# A helical minibinder against the NusA phenylalanine patch

A phenylalanine on a short helix sits at the centre of this site on NusA, a transcription elongation factor, here from an Asgard archaeon. The binder is a helical protein of 92 residues. All structures and binding effects described here are computed, not measured.

Target sequence: MRTVMKLPICVFCAQTGMLCKDCKTKLASGEIDQIDVEIAKEAVKFEKNNPTASDVVILETIKRPNRILIKVNPGDKKELTGDGKSLAQRLEERLGKKVIFFEKGTEKRTLIDIAFKPAIITGINTVFLPLRSAKPGKSSIEEETVIVLDKEEESKLPEPVKDVKKLVKKLTDEEIRVQFR

Starting binder: DRAEEIFRIALEFLKRIGLSEEELEDFRRNRERYLEIAREYKALPPEEKRRKREQLPEEEREMVMVLYGIMDHAEDGKEEEFEKLKRQFLGN

Modelled complex:
């Protein structure tokens, strides 16, 4: 059984650096982009010196204007540290963007912290509001998560607060409200 | 000739990514079948290629996709690309 990292392009393309027609088609359609190709190339280089990384699976790559978040299987992050530069460090040098690996199954609180970095969250509050007109099969109480930051932290957000909220929804399936105090 | 070179490159590729000697011997035994499947795959439109990939058993899929990738760079007009693959995998 062969063991190489599972990457967003096919094994042949990742290993040779020469894209086949299928991967070129995915690139042209937008199913993958050049960032995915560069991630695969660097991952192959990393794997040569860090063979336990061969079991790692890249599940999803989320591209943001200032950073890249890469989802992997539980337990995979530790295999990407290496003895020298980590895969994240190598990718940051190659791509000029912050690279953050996270594992499937990471707790929502941690994912929210990741979404707001480098801004610092001061508080996370759950607010319960009674619904005036309950629908059949629905709770009569609305639960709302409120993320609180100091006013100074707004300029430290990695992208506009609207887009950070969309990222949180993607990562956690949870809608949040944000307050700067 | 060209088919033989394509197969030899694929064999070395599969060896380098860690296929066992048993898996490599199976690939050798089924040379003509895998080459034919890869040629058929190469000729499919994109939508049918996707369906074909899903139909192939996982182990056969990788062998076919490696052969296809090499064939894709062995077309007329891509001589420089194919020579690069030969140097990389056959040592020339």
């Amino acid at each position: 059984m062969r063991t190489v990292m599972k990457l967003p392009i096919c094994v042949f393309c990742a290993q040779t650096g020469m894209l086949c027609k299928d991967c070129k088609t995915k690139l042209a359609s937008g199913e993958i982009d050049q960032i995915d190709v560069e991630i695969a190339k660097e991952a192959v280089k990393f794997e040569k010196n860090n063979p336990t990384a061969s079991d790692v699976v890249i599940l999803e790559t989320i591209k943001r204007p200032n950073r890249i978040l890469i989802k992997v299987n539980p337990g995979d992050k530790k295999e990407l540290t290496g003895d020298g530069k980590s895969l994240a460090q190598r990718l940051e040098e190659r791509l000029g963007k912050k690279v953050i690996f996270f594992e499937k199954g990471t707790e929502k609180r941690t994912l929210i912290d990741i979404a707001f970095k480098p801004a610092i969250i001061t508080g996370i509050n759950t607010v319960f509001l009674p619904l005036r007109s309950a629908k059949p099969g629905k709770s009569s109480i609305e639960e709302e998560t409120v993320i609180v930051l100091d006013k100074e932290e707004e300029s430290k957000l990695p992208e506009p607060v609207k887009d950070v909220k969309k990222l949180v929804k993607k990562l956690t399936d949870e809608e949040i409200r944000v307050q700067f105090r | 000739d060209r088919a033989e070179e394509i197969f030899r490159i694929a064999l070395e590729f599969l060896k380098r990514i860690g296929l066992s000697e048993e898996e490599l011997e199976d690939f050798r035994r089924n040379r003509e079948r895998y080459l034919e499947i890869a040629r058929e795959y190469k000729a499919l439109p994109p939508e049918e290629k996707r369906r074909k990939r899903e139909q192939l058993p996982e182990e056969e899929r990788e062998m076919v996709m490696v052969l296809y990738g090499i064939m894709d760079h062995a077309e007329d007009g891509k001589e420089e690309e194919f020579e690069k693959l030969k140097r990389q995998f056959l040592g020339n």

The target's F12 is initially surrounded by binder residues F13, I70, H73 and L85. On the target, V11, Q15, T16 and M18 extend this patch, while K21 and D22 form a charged edge. Each variant is compared with the parent sequence, the best design so far. Swaps always refer to the binder.

## The charged edge and the cysteines

Note on V66→L + D72→E + E75→L: predicted binding drops sharply. No reliable complex emerges. In the parent, D72 on helix 4 and E75 in the next loop form salt bridges with target K21, and V66 grazes target F12. Lengthening one acid and removing the other plausibly upsets the lysine's pairing.

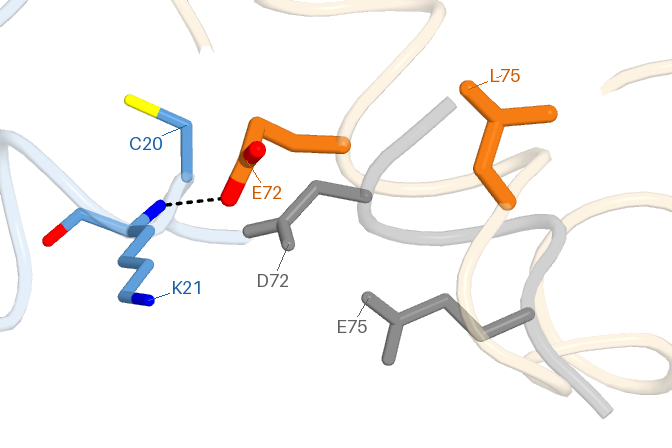
D72→E and E75→L near target C20 and K21, with old side chains gray, new ones orange and target residues blue. The close-ups each come from a single predicted structure, whose polar contacts are dashed; the discussion ignores those that don't recur across predictions.

Grafting Y41→F + E62→L + G69→H onto the parent greatly loosens its modelled grip. Position 41 on helix 2 loses its hydrogen bond to target D22, and position 62 leaves target V11. H69 presses against target C10, F12 and C20, while helix 1 loses contacts with V4, V11 and T16. A ring in place of glycine may wedge the partners apart.

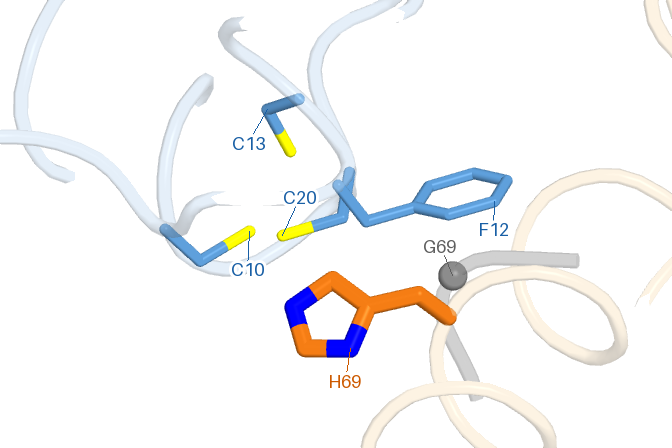
G69→H beside target C10, F12, C13 and C20.

For S20→E + Y41→G + M65→L, the predicted change in binding is an increase. L65 on helix 4 rests against target C10, a suitable nonpolar partner, whereas methionine only brushed D22. Loop position 20 makes no lasting contact either way. G41, R53 and Y68 give up polar bonds to target D22, so these appear dispensable. No swap can be credited alone, and all three enter the parent sequence.

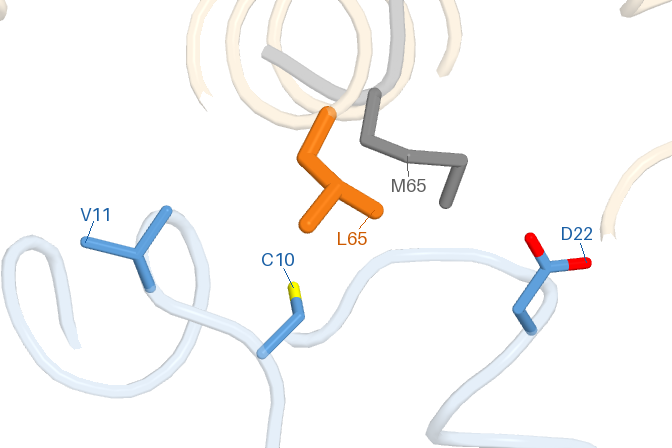
M65→L with target C10, V11 and D22.

The binder is altered by E59→K + D72→Q + F89→L, and its predicted grip is much weakened. The model cannot place it with confidence. In the parent, E59 touches target M1, F89 on helix 5 touches T16, and D72 hydrogen-bonds to the backbone of K21. Glutamine, longer and neutral, may serve that backbone less well.

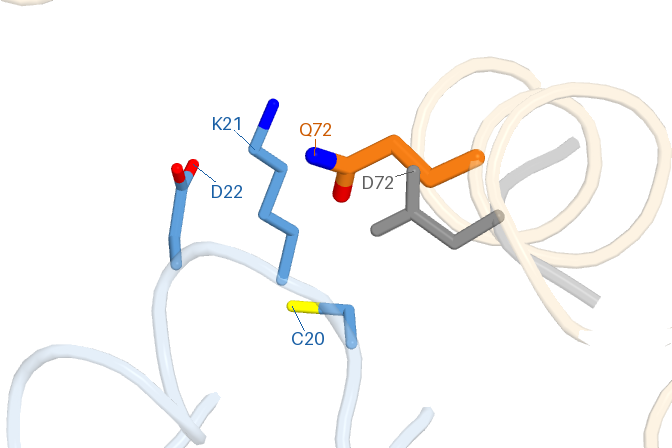
D72→Q with target C20, K21 and D22.

The L19→F + E23→I + D72→I variant looks like a long step backward in predicted binding. Its placement is uncertain. The binder's L19 and E23 lay near target R2 and M1, respectively. Isoleucine's side chain cannot accept D72's hydrogen bond. Every replacement of D72 tried fares badly, though always alongside other swaps.

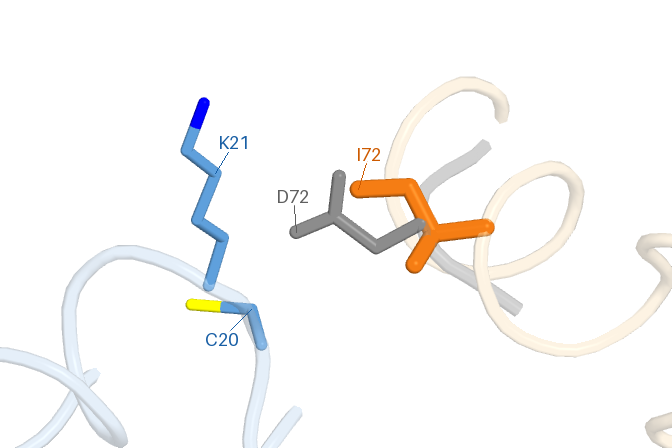
D72→I beside target C20 and K21.

## Helix 1 and the flanks of the phenylalanine

The I17→E + E59→H + E81→Q variant is predicted to bind far less strongly than the parent. I17 on helix 1 lay against target V4 and Q15, whereas E17 forms a salt bridge with R2 and a hydrogen bond with Q15. H59 leaves target M1, and Q81 settles against M18. Meanwhile, binder H73 slips off target F12 and binder F13 off T16. The new polar bonds seem poor payment for lost packing.

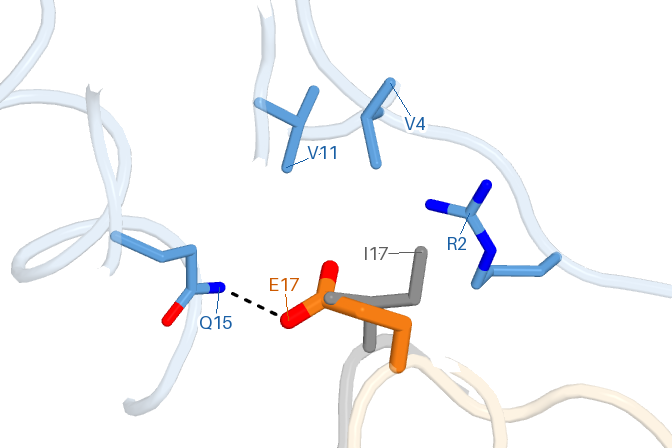
I17→E among target R2, V4, V11 and Q15.

Note on F13→H + L19→P + M63→Q: computed binding falls steeply. No dependable binding mode is found. Binder F13 covered target V11, F12, Q15 and T16, and the more polar histidine probably suits that surface less. Binder L19 and M63 had little or no contact, but swapping them could disturb the fold.

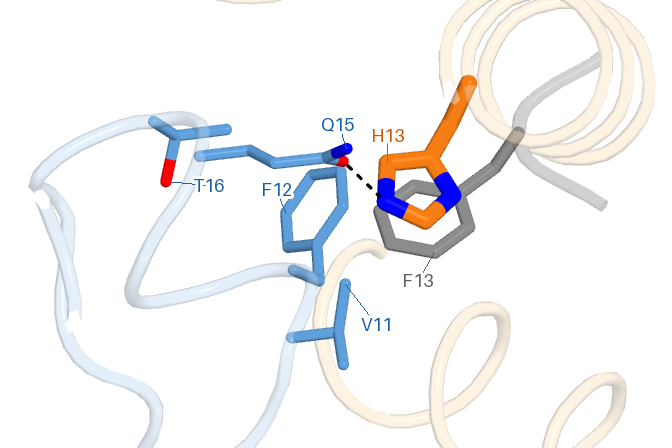
F13→H facing target V11, F12, Q15 and T16.

Introducing I17→A + I70→M + E81→F loosens the predicted grip severely. The complex is left unresolved. Alanine likely falls short of target V4, and flexible methionine replaces a branched support for target F12 on helix 4. Position 81, which only skimmed target M18, gains a bulky ring.

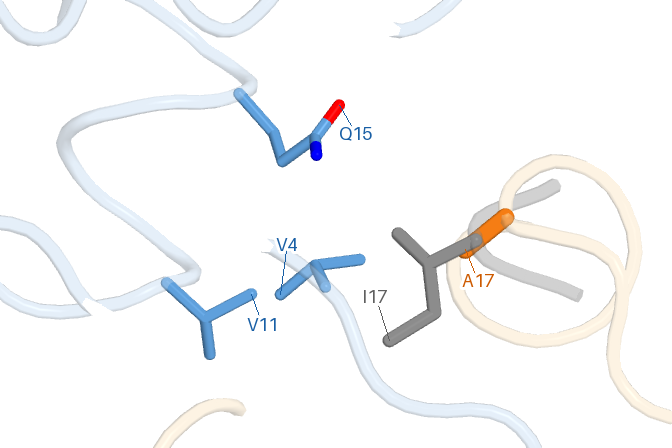
I17→A near target V4, V11 and Q15, with the variant laid onto the parent's pose.

With F13→M + E23→K + F89→Q, predicted binding increases. M13 keeps target F12, Q15 and T16 but releases V11, which binder I17 and L65 now reach. I17 also gains target T3. K23 leaves target M1, and Q89 only brushes Q15 and T16. A pliable nonpolar chain at 13 may let its neighbours settle closer, although no variant isolates it. These swaps join the parent sequence.

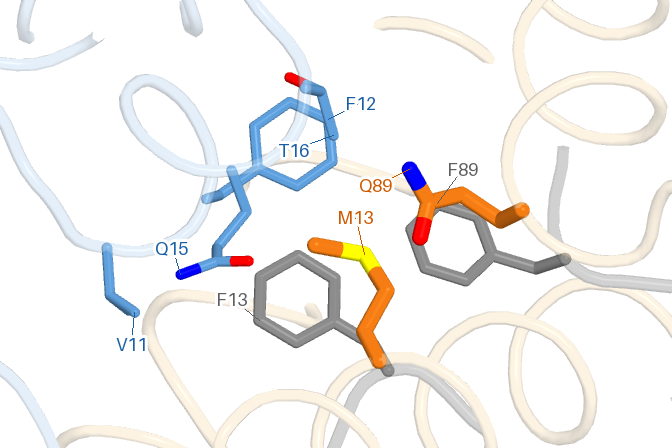
F13→M and F89→Q with target V11, F12, Q15 and T16.

The binder next receives I17→T + K49→E + I70→F, and its modelled grip is greatly loosened. No convincing arrangement remains. K49 on helix 3 paired with target D22, which glutamate should repel. Threonine offers target V4 and V11 less nonpolar surface, and a ring at 70 may crowd target F12.

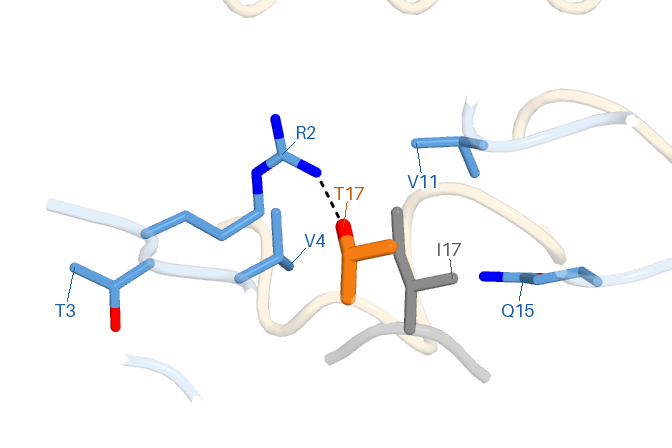
I17→T with target R2, T3, V4, V11 and Q15.

In predicted binding, M13→W + I17→M + H73→E looks like a major setback. The model finds no trustworthy fit. H73 on helix 4 lay against target F12 and M18 and hydrogen-bonded to the backbone of target M18 and L19. Glutamate is unlikely to do both jobs, and the helix 1 swaps reshape the cover over target V11 and F12.

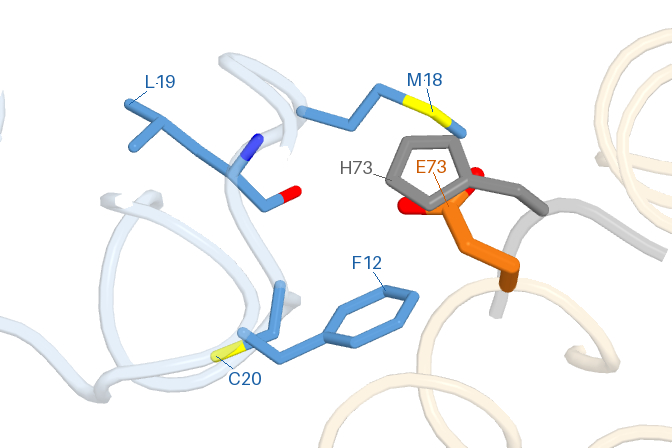
H73→E beside target F12, M18, L19 and C20.

The I17→A + G69→A + Q88→R variant is expected to bind much more weakly than the parent. A17 only skims target V4, V11 and Q15, while A69 presses on F12 and C20. R88 on helix 5 keeps the hydrogen bond to target T16's backbone but loses the packing there. Binder M13 and E62 gain hydrogen bonds to target Q15 and V11, but E58 and E62 lose their links to target R2 and T3. Shrinking 17 while enlarging 69 may shift the binder's seating.

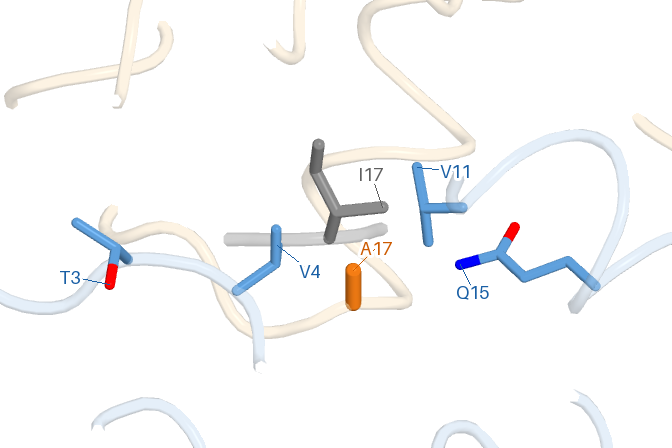
I17→A with target T3, V4, V11 and Q15.

## The phenylalanine pocket and its rim

Note on M13→Q + E75→F + K84→D: predicted binding goes down a long way. The binder has no well-defined position. Glutamine resembles methionine in size but brings a polar amide to target F12. F75 cannot form the salt bridge with target K21, while K84 had only slight contact with target M18.

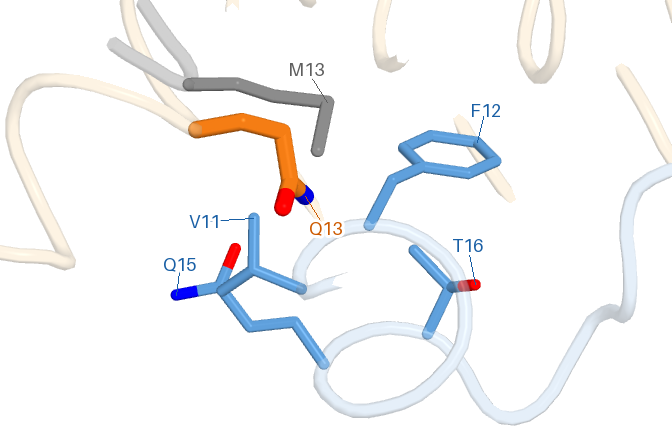
M13→Q facing target V11, F12, Q15 and T16.

Grafting E58→W + G69→Y + H73→M onto the parent sharply weakens its computed grip. The docking is unreliable. Tryptophan removes the acid that paired with target R2, and methionine cannot reproduce H73's hydrogen bonds to the target backbone. Tyrosine probably needs more room than target F12 and C20 leave.

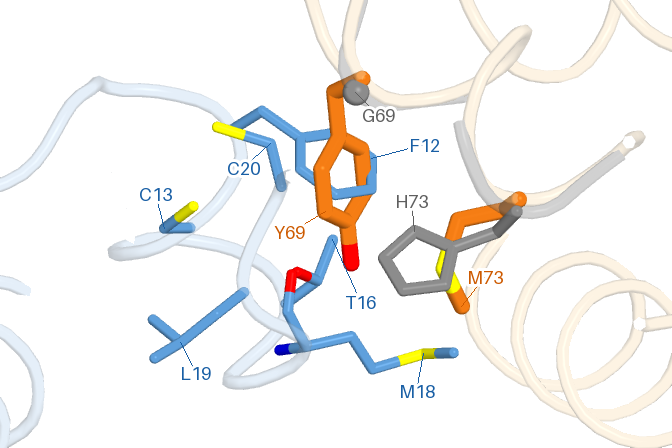
H73→M and G69→Y near target F12, C13, T16, M18, L19 and C20, with the variant laid onto the parent's pose.

For G69→A + I70→M + L85→F, the predicted change is a large decrease in binding. No credible complex forms in the model. All three positions border target F12, and L85 on helix 5 also touches target T16 and M18. The swaps are chemically mild, but together they may overfill the pocket.

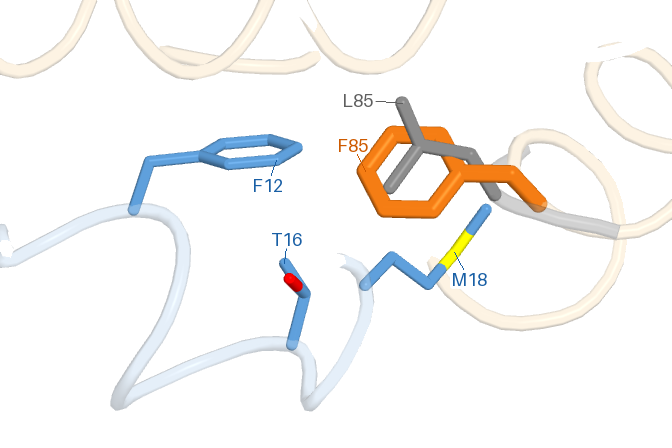
L85→F near target F12, T16 and M18, with the variant laid onto the parent's pose.

The binder is altered by M13→Y + I70→R + L85→P, leaving its predicted grip far looser. Its orientation cannot be established. Each original side chain lay against target F12. The replacements bring a hydroxyl and a positive charge to that ring, and proline probably distorts helix 5.

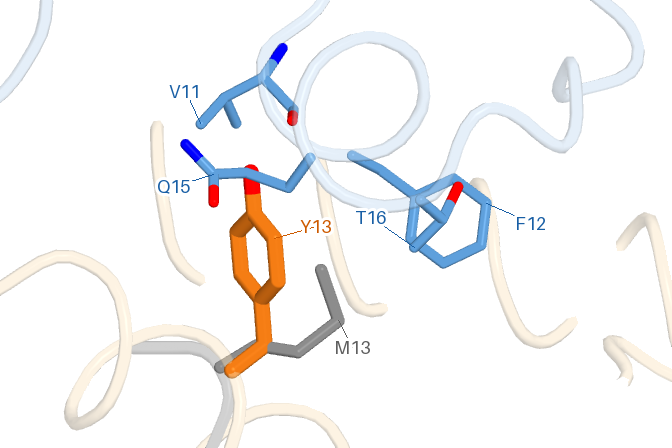
M13→Y near target V11, F12, Q15 and T16, with the variant laid onto the parent's pose.

## What the site asks of a binder

The best design carries F13→M + S20→E + E23→K + Y41→G + M65→L + F89→Q. It is predicted to bind better than the start, with a confidently modelled interface.

Final binder: DRAEEIFRIALEMLKRIGLEEEKLEDFRRNRERYLEIAREGKALPPEEKRRKREQLPEEEREMVLVLYGIMDHAEDGKEEEFEKLKRQQLGN

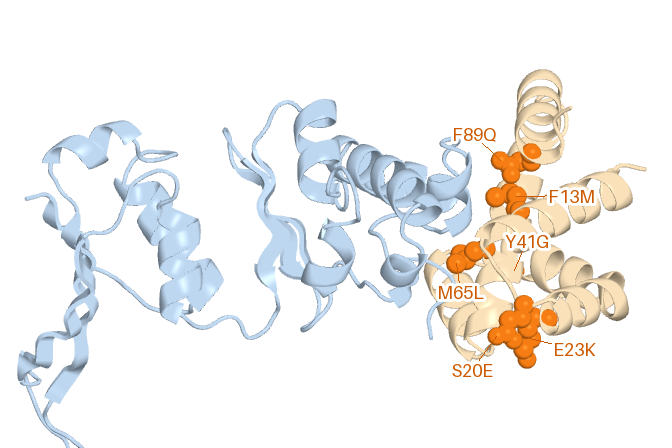
The final complex, with the target pale blue, the binder pale orange and side chains that differ from the start as orange spheres.

Because swaps always come in groups, preferences at single positions are inferences. The predictions favor a snug nonpolar pocket for target F12, built from binder M13, I70 and L85, with glycine leaving room at 69. H73 completes the pocket and hydrogen-bonds to the target backbone. Branched nonpolar chains suit the flank, with I17 on target V4 and V11 and L65 on C10 and V11.

Around the rim, the predictions favor binder D72 and E75 facing target K21, K49 facing D22, E58 facing R2, and polar E62 and Q88 bonding to T3 and T16. They disfavor added bulk or charge around target F12, a small or polar residue at binder position 17, and loss of the acids beside target K21.